Scientist: The target is a chagasin domain protein from Legionellaceae, of the I42 proteinase inhibitor family, and the design is a 68-residue minibinder.

Target sequence: MKVLFSSLLLGFSMMAHANDELSLDVNIKDPSFALSLPANPTTGFQWTVAQYDKNLLTLSASVYEKPKTNLVGAGGVMHFTFVVQKGKVLPEHTQIQLKYARSWEPKSAIVKTVQVNFVR

Starting binder: QHFSPEYRPAYDLLVEAKKRGVSAKDLKIFFQNIRKNYDPDVVEEIKEIFELVFKDQPEKLKEIFKGQ

Here is the predicted structure of the unmutated complex.
Amino acid sequence: MKVLFSSLLLGFSMMAHANDELSLDVNIKDPSFALSLPANPTTGFQWTVAQYDKNLLTLSASVYEKPKTNLVGAGGVMHFTFVVQKGKVLPEHTQIQLKYARSWEPKSAIVKTVQVNFVR
Amino acid sequence: QHFSPEYRPAYDLLVEAKKRGVSAKDLKIFFQNIRKNYDPDVVEEIKEIFELVFKDQPEKLKEIFKGQ
């Protein structure tokens, strides 16, 4: 697991729907962005970035933000920060695949696909 | 050993993992990810829970914590 953090905050959070389609708009003038996902690693489940275009993006940070509460079973937020590599022609969009799994139960993995839209 | 109540799910997870015979390799991966991503106080609580659950398997604990 990579652990990096970016100070960049994008205008809108991802919207989770029943069909697991997630979308994020990234301004091409400031092409660093974060994906933030609820996580409770005391369950043994951990987010990883399963697939992304490594010729276009660099995963620069992976940081868990713990909850502000001590309630039993409370979860926090996993933050992944990506940076668009310099000198690349930007497509209209790209996809990032994230996986929430226990290492000893790979068949129980939850997979989320995020469409990143590069906008101006 | 006593642990904070918010860690009950971690305790139950490790008890079940022990019952199912989850390997030291997989438990090491779990612990290493906790260590990389959490504040030291969380890491220490999880480590104490490992020590409680696996106190009868000290060689497995040694492998899980190897490289700490």

What is the site like?

Colleague: It is mostly loops and a short helix. The target's P41, T42, T43, Y64, V72 and W104 offer packing surfaces, while its K66, R102 and E105 carry charges. All structures and outcomes here are computed predictions, plausible but unmeasured.

Scientist: Each mutant is compared with the incumbent, the best design so far. How does E6Q bind relative to the start?

Colleague: It is predicted to bind more tightly, and becomes the incumbent. In binder helix 1, E6 only grazes the target loop from N70 to G73, whereas Q6 rests against N70. A neutral amide may suit this uncharged loop better. The gain comes despite binder R20 now lying near the target's similarly charged R102.

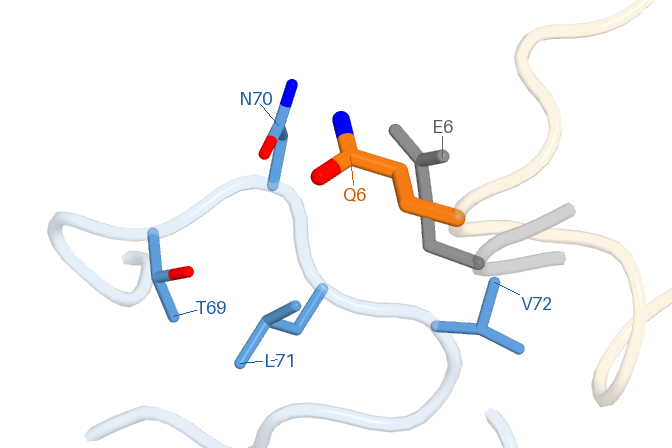
E6Q, with the old side chain gray, the new one orange, and target residues T69, N70, L71 and V72 blue. The close-ups each come from a single predicted structure, whose polar contacts are dashed; the text goes by what most predictions agree on, which may be fewer bonds.

Scientist: Should I expect D39E to boost binding?

Colleague: No, expect a decline, so D39 stays. This binder loop residue only brushes the target's K66, as either aspartate or glutamate. The extra length adds no contact, and the contacts leave the loss unexplained.

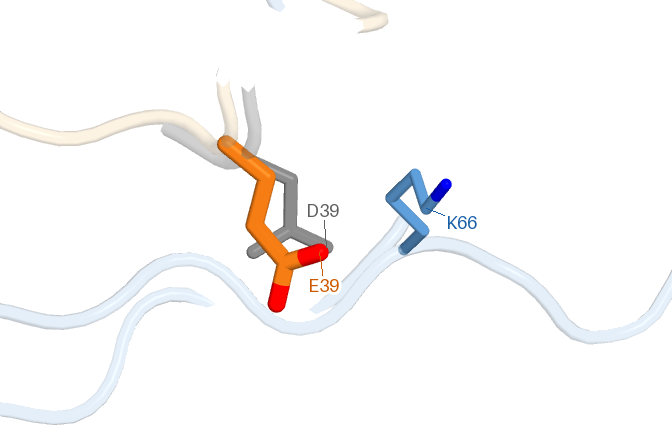
D39E beside target K66.

Scientist: What is the expected outcome of D26S?

Colleague: Likely comparable to the incumbent, which stays. At this helix 2 position, both residues lie against the target's W104 and make a backbone hydrogen bond to its S103, so the carboxylate seems dispensable. Binder N37 also picks up target S62, without evident benefit.

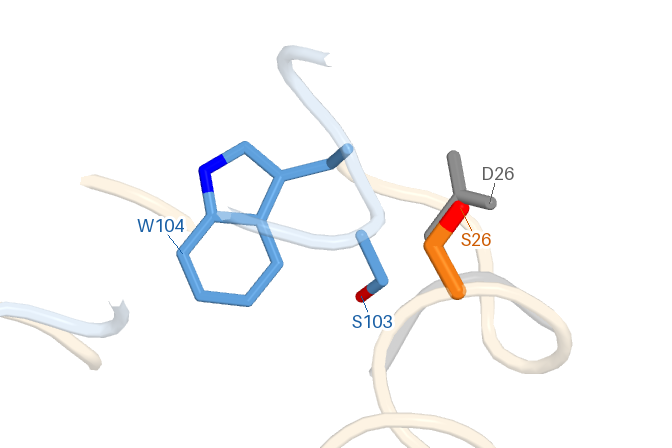
D26S with target S103 and W104.

Scientist: Would you call P9D beneficial, detrimental or neutral?

Colleague: Strongly detrimental in the prediction, so P9 is kept. In helix 1, it sits against the target's V72. The mutant cannot be placed reliably, leaving its contacts unknown. A charge may be costly beside that nonpolar side chain, or proline may help shape the binder locally.

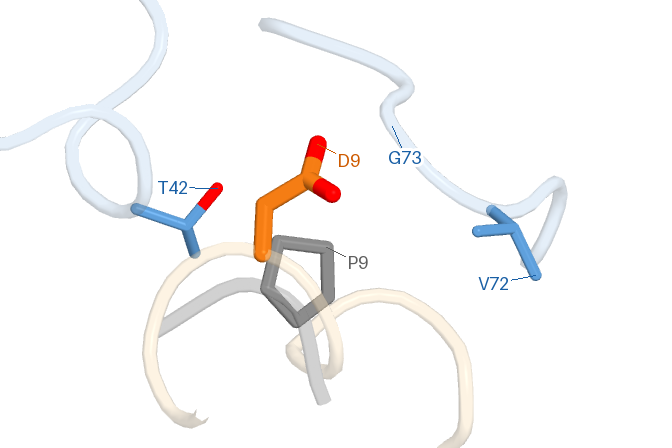
P9D near target T42, V72 and G73.

Scientist: How does D39S compare with the incumbent?

Colleague: Its modelled binding is weaker, and the change is dropped. Serine loses even the aspartate's glancing contact with target K66, although binder Y38 gains packing with target M78. Lost charge attraction could contribute, but D39E keeps the charge and also suffers, so that cannot be the whole explanation.

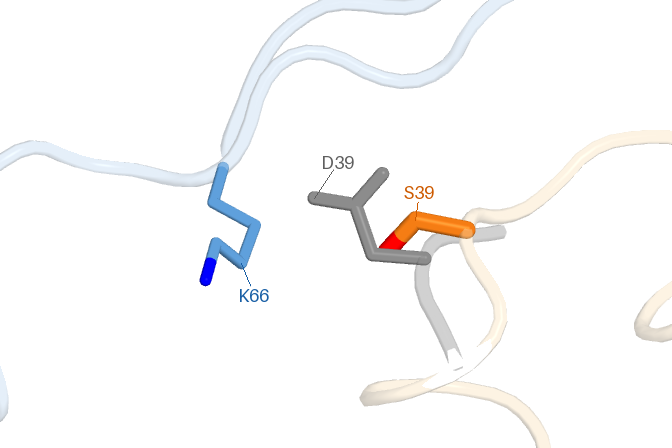
D39S beside target K66.

Scientist: Is V42E likely to boost binding?

Colleague: Yes, a large boost is predicted, and this mutant becomes the incumbent. V42, in helix 3, hardly reaches the target's K66, while glutamate lies along that lysine and forms a salt bridge. The charge pair plausibly drives the gain, but the wider interface shifts too. Binder F30 gains target T42, and binder I34 gains target P41. Binder D26 trades its backbone hydrogen bond to target S103 for a side-chain one. Meanwhile, binder L27 leaves target W104, and F30 loses a backbone hydrogen bond to target Q46.

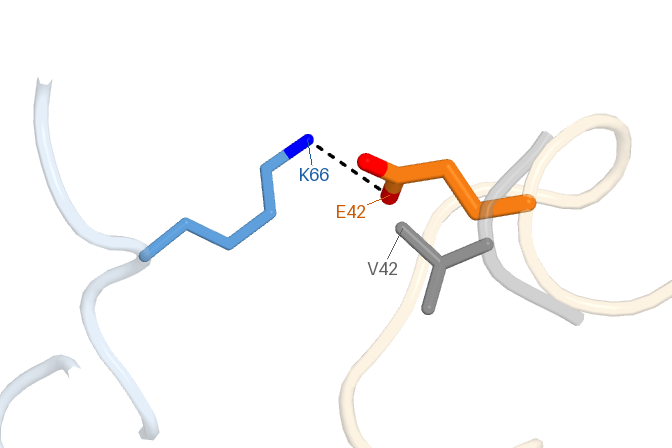
V42E and target K66, with the old binder laid onto the new pose.

Scientist: What should I expect from N37G?

Colleague: Likely impaired binding, so N37 remains. In the incumbent, this helix 2 asparagine nestles against the target's P41 and Y64, whereas glycine merely skims its Y64 and K66. Removing the side chain probably costs useful packing, and glycine may also loosen the helix.

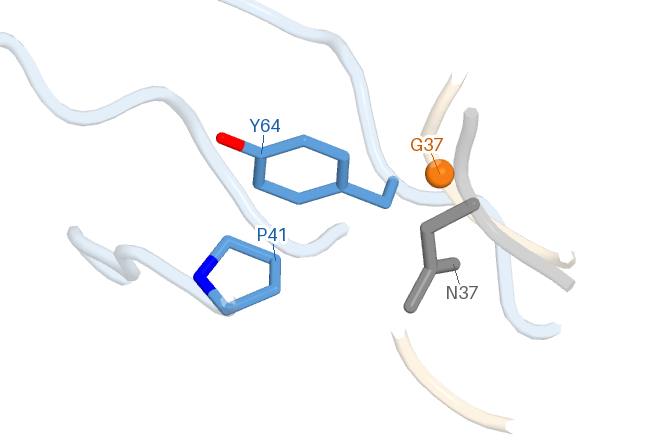
N37G with target P41 and Y64.

Scientist: Which label fits Y38V?

Colleague: Neutral, as computed, and the incumbent stands. The tyrosine, in a binder loop, covers target P41 and Y64, while valine keeps only P41. Binder L13 also loses target W104, and binder I34 loses target P41 and T42, while binder D39 gains packing with target K66. The ring appears optional, though the contacts don't show why these losses cost so little.

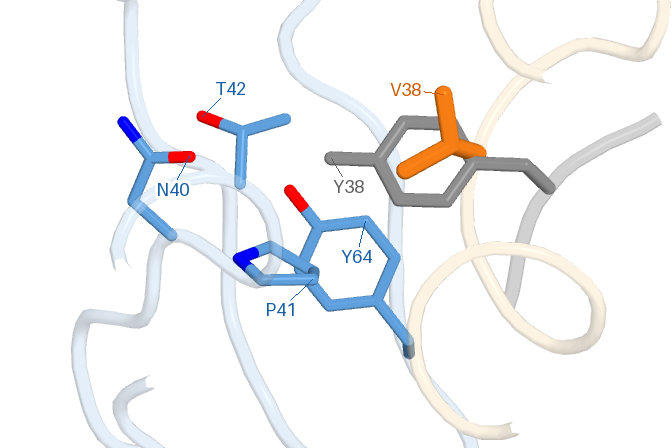
Y38V among target N40, P41, T42 and Y64.

Scientist: How does the D39I mutant bind?

Colleague: About as well as the incumbent, by prediction, so D39 stays. The aspartate now has a salt bridge to target K66, and isoleucine makes no lasting contact. Elsewhere, binder R8 meets target V72, while binder P9 and A10 engage target T42, the latter through a backbone hydrogen bond. These gains may compensate. Alternatively, E42, absent when D39E and D39S are assessed, may make this position less important.

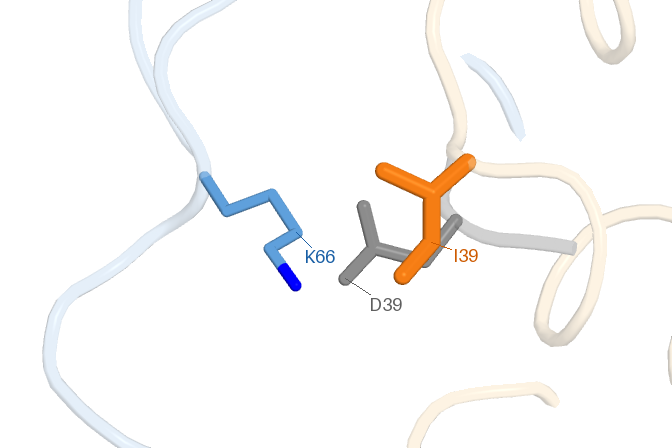
D39I beside target K66.

Scientist: Should R20N strengthen binding?

Colleague: No, expect essentially no change, and R20 is retained. The helix 1 arginine forms a salt bridge with target E105, whereas asparagine has no consistent partner. That bridge seems to add little, perhaps because water competes well for both charges.

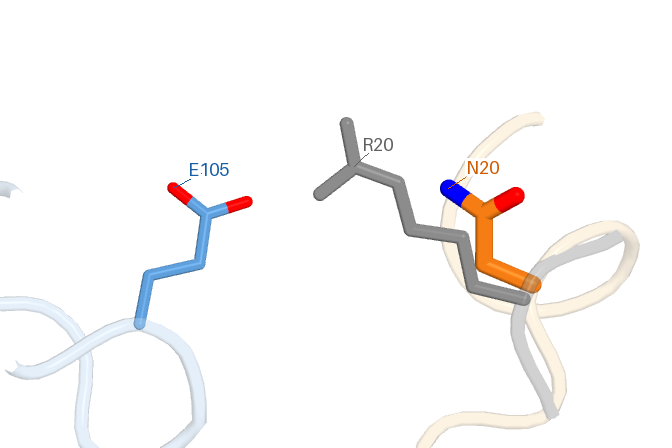
R20N near target E105.

Scientist: What is the outlook for N37L?

Colleague: Predicted binding is comparable, so the incumbent holds. Leucine keeps the asparagine's contacts with target P41 and Y64 and adds M78. Helix 1 gains the same contacts as in D39I, while binder I34 loses target T42. Taken with N37G, this suggests that filling the space matters more than polarity.

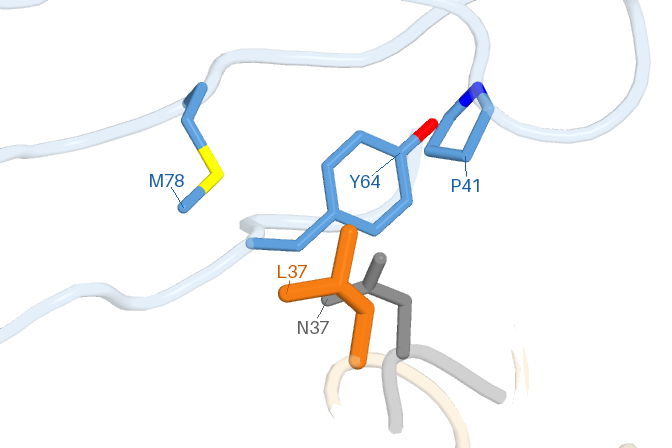
N37L with target P41, Y64 and M78.

Scientist: Is L13V beneficial, detrimental or neutral?

Colleague: Beneficial in the model, and it is carried forward. L13, in helix 1, touches the target's T43 and W104, and valine keeps both while adding R102. Binder P9 now meets target T42 and T43, and the backbones of binder A10 and target T42 share a hydrogen bond. The shorter side chain may let the helix settle closer. That hydrogen bond also appears in neutral mutants, so it may not explain the gain alone.

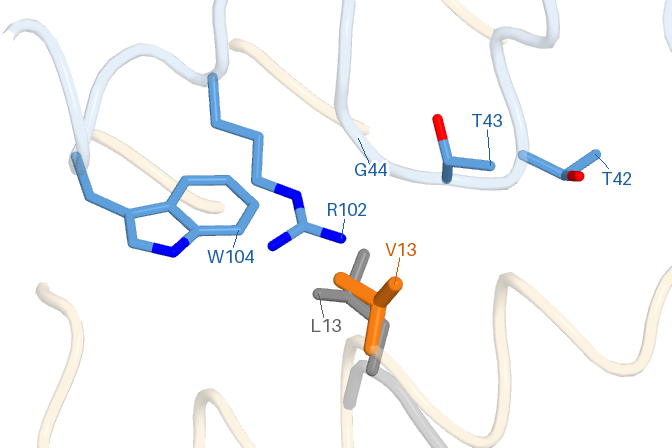
L13V among target T42, T43, G44, R102 and W104.

Scientist: How does P5V compare with this incumbent?

Colleague: It is expected to bind much the same, so P5 stays. At this helix 1 position, proline scarcely touches target V72, while valine makes fuller contact. Extra nonpolar packing here apparently earns little.

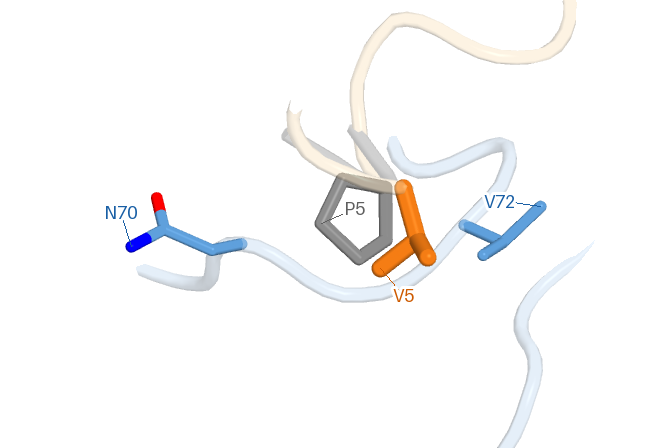
P5V near target N70 and V72.

Scientist: Would you expect a boost from R20E?

Colleague: No, expect about the same binding, with the incumbent unchanged. The salt bridge to target E105 gives way to neighbouring negative charges. Since both removal and reversal of the charge are tolerated, this pairing probably contributes little.

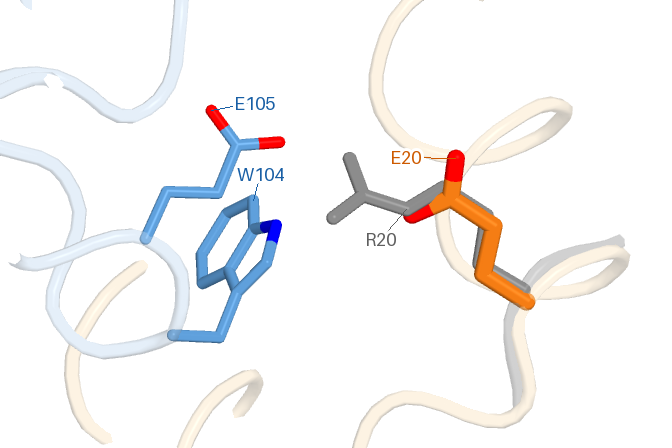
R20E with target W104 and E105.

Scientist: What outcome is predicted for F30Y?

Colleague: Likely comparable, so F30 remains. Either ring, projecting from helix 2, lies against the target's T42, G44 and W104. Tyrosine adds a hydrogen bond to the T42 backbone, but binder A10 loses its packing there and binder V13 loses target R102. Those losses, or the cost of taking the hydroxyl out of water, may cancel the gain.

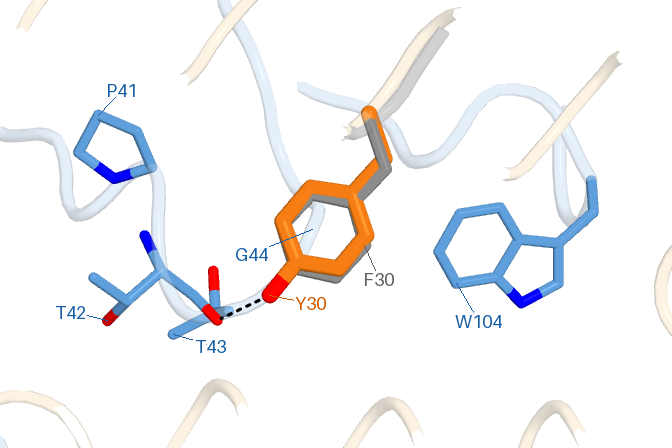
F30Y among target P41, T42, T43, G44 and W104.

Scientist: How would you label D26S on the present incumbent?

Colleague: Neutral again by prediction, and it is not adopted. D26 now hydrogen bonds to target S103 and rests against both S103 and W104. Serine keeps W104 and makes a backbone hydrogen bond to S103. Binder L27 regains W104, while binder N37 loses target P41. Either small polar residue seems adequate.

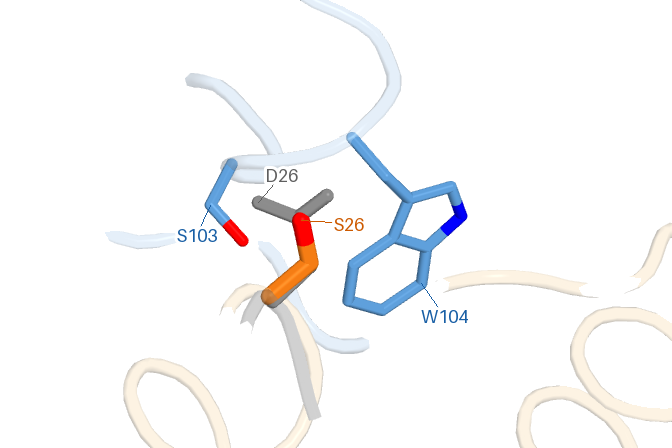
D26S beside target S103 and W104.

Scientist: How does H2Y bind by comparison?

Colleague: Its computed binding roughly matches the incumbent's, so H2 stays. Neither histidine nor tyrosine keeps contact with the target from this loop near the binder's N-terminus, which probably explains the indifference.

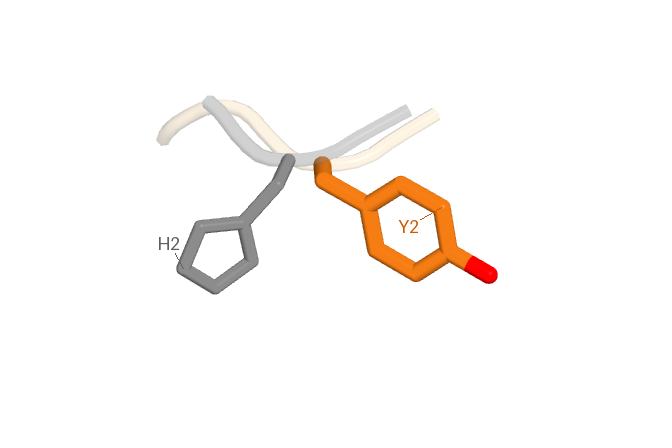
H2Y, with no target residue close enough to be drawn.

Scientist: Which design is best overall?

Colleague: The one combining E6Q, L13V and V42E. It is predicted to bind far better than the start, with a confidently modelled interface.

Its sequence is: QHFSPQYRPAYDVLVEAKKRGVSAKDLKIFFQNIRKNYDPDEVEEIKEIFELVFKDQPEKLKEIFKGQ

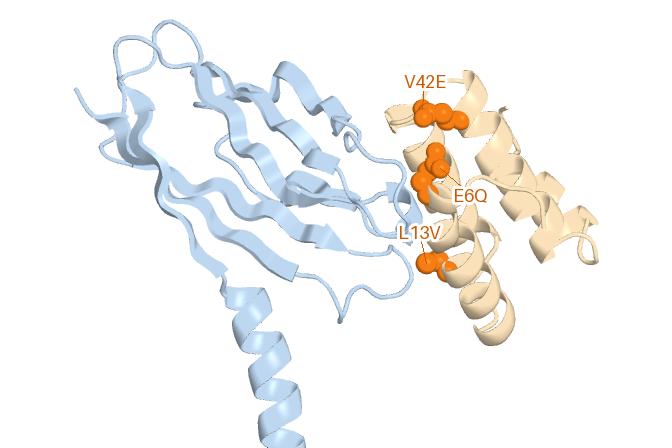
The final complex, with the target pale blue, the binder pale orange and side chains that differ from the start as orange spheres.

Scientist: So what does this target want from a binder?

Colleague: The predictions favor glutamate at binder position 42, within reach of the target's K66. Along helix 1, they favor a neutral amide at 6 beside target N70, proline at 9 against target T42 and T43, and a compact nonpolar residue at 13 against target T43, R102 and W104. In helix 2, either phenylalanine or tyrosine at 30 covers target T42, G44 and W104, and position 37 does better with enough side chain to reach target P41 and Y64.

They disfavor aspartate at binder position 9 and glycine at 37, as well as glutamate or serine at 39, at least without E42. Binder positions 2, 5, 20, 26 and 38 tolerate the changes tried, and an added contact alone does not ensure better predicted binding.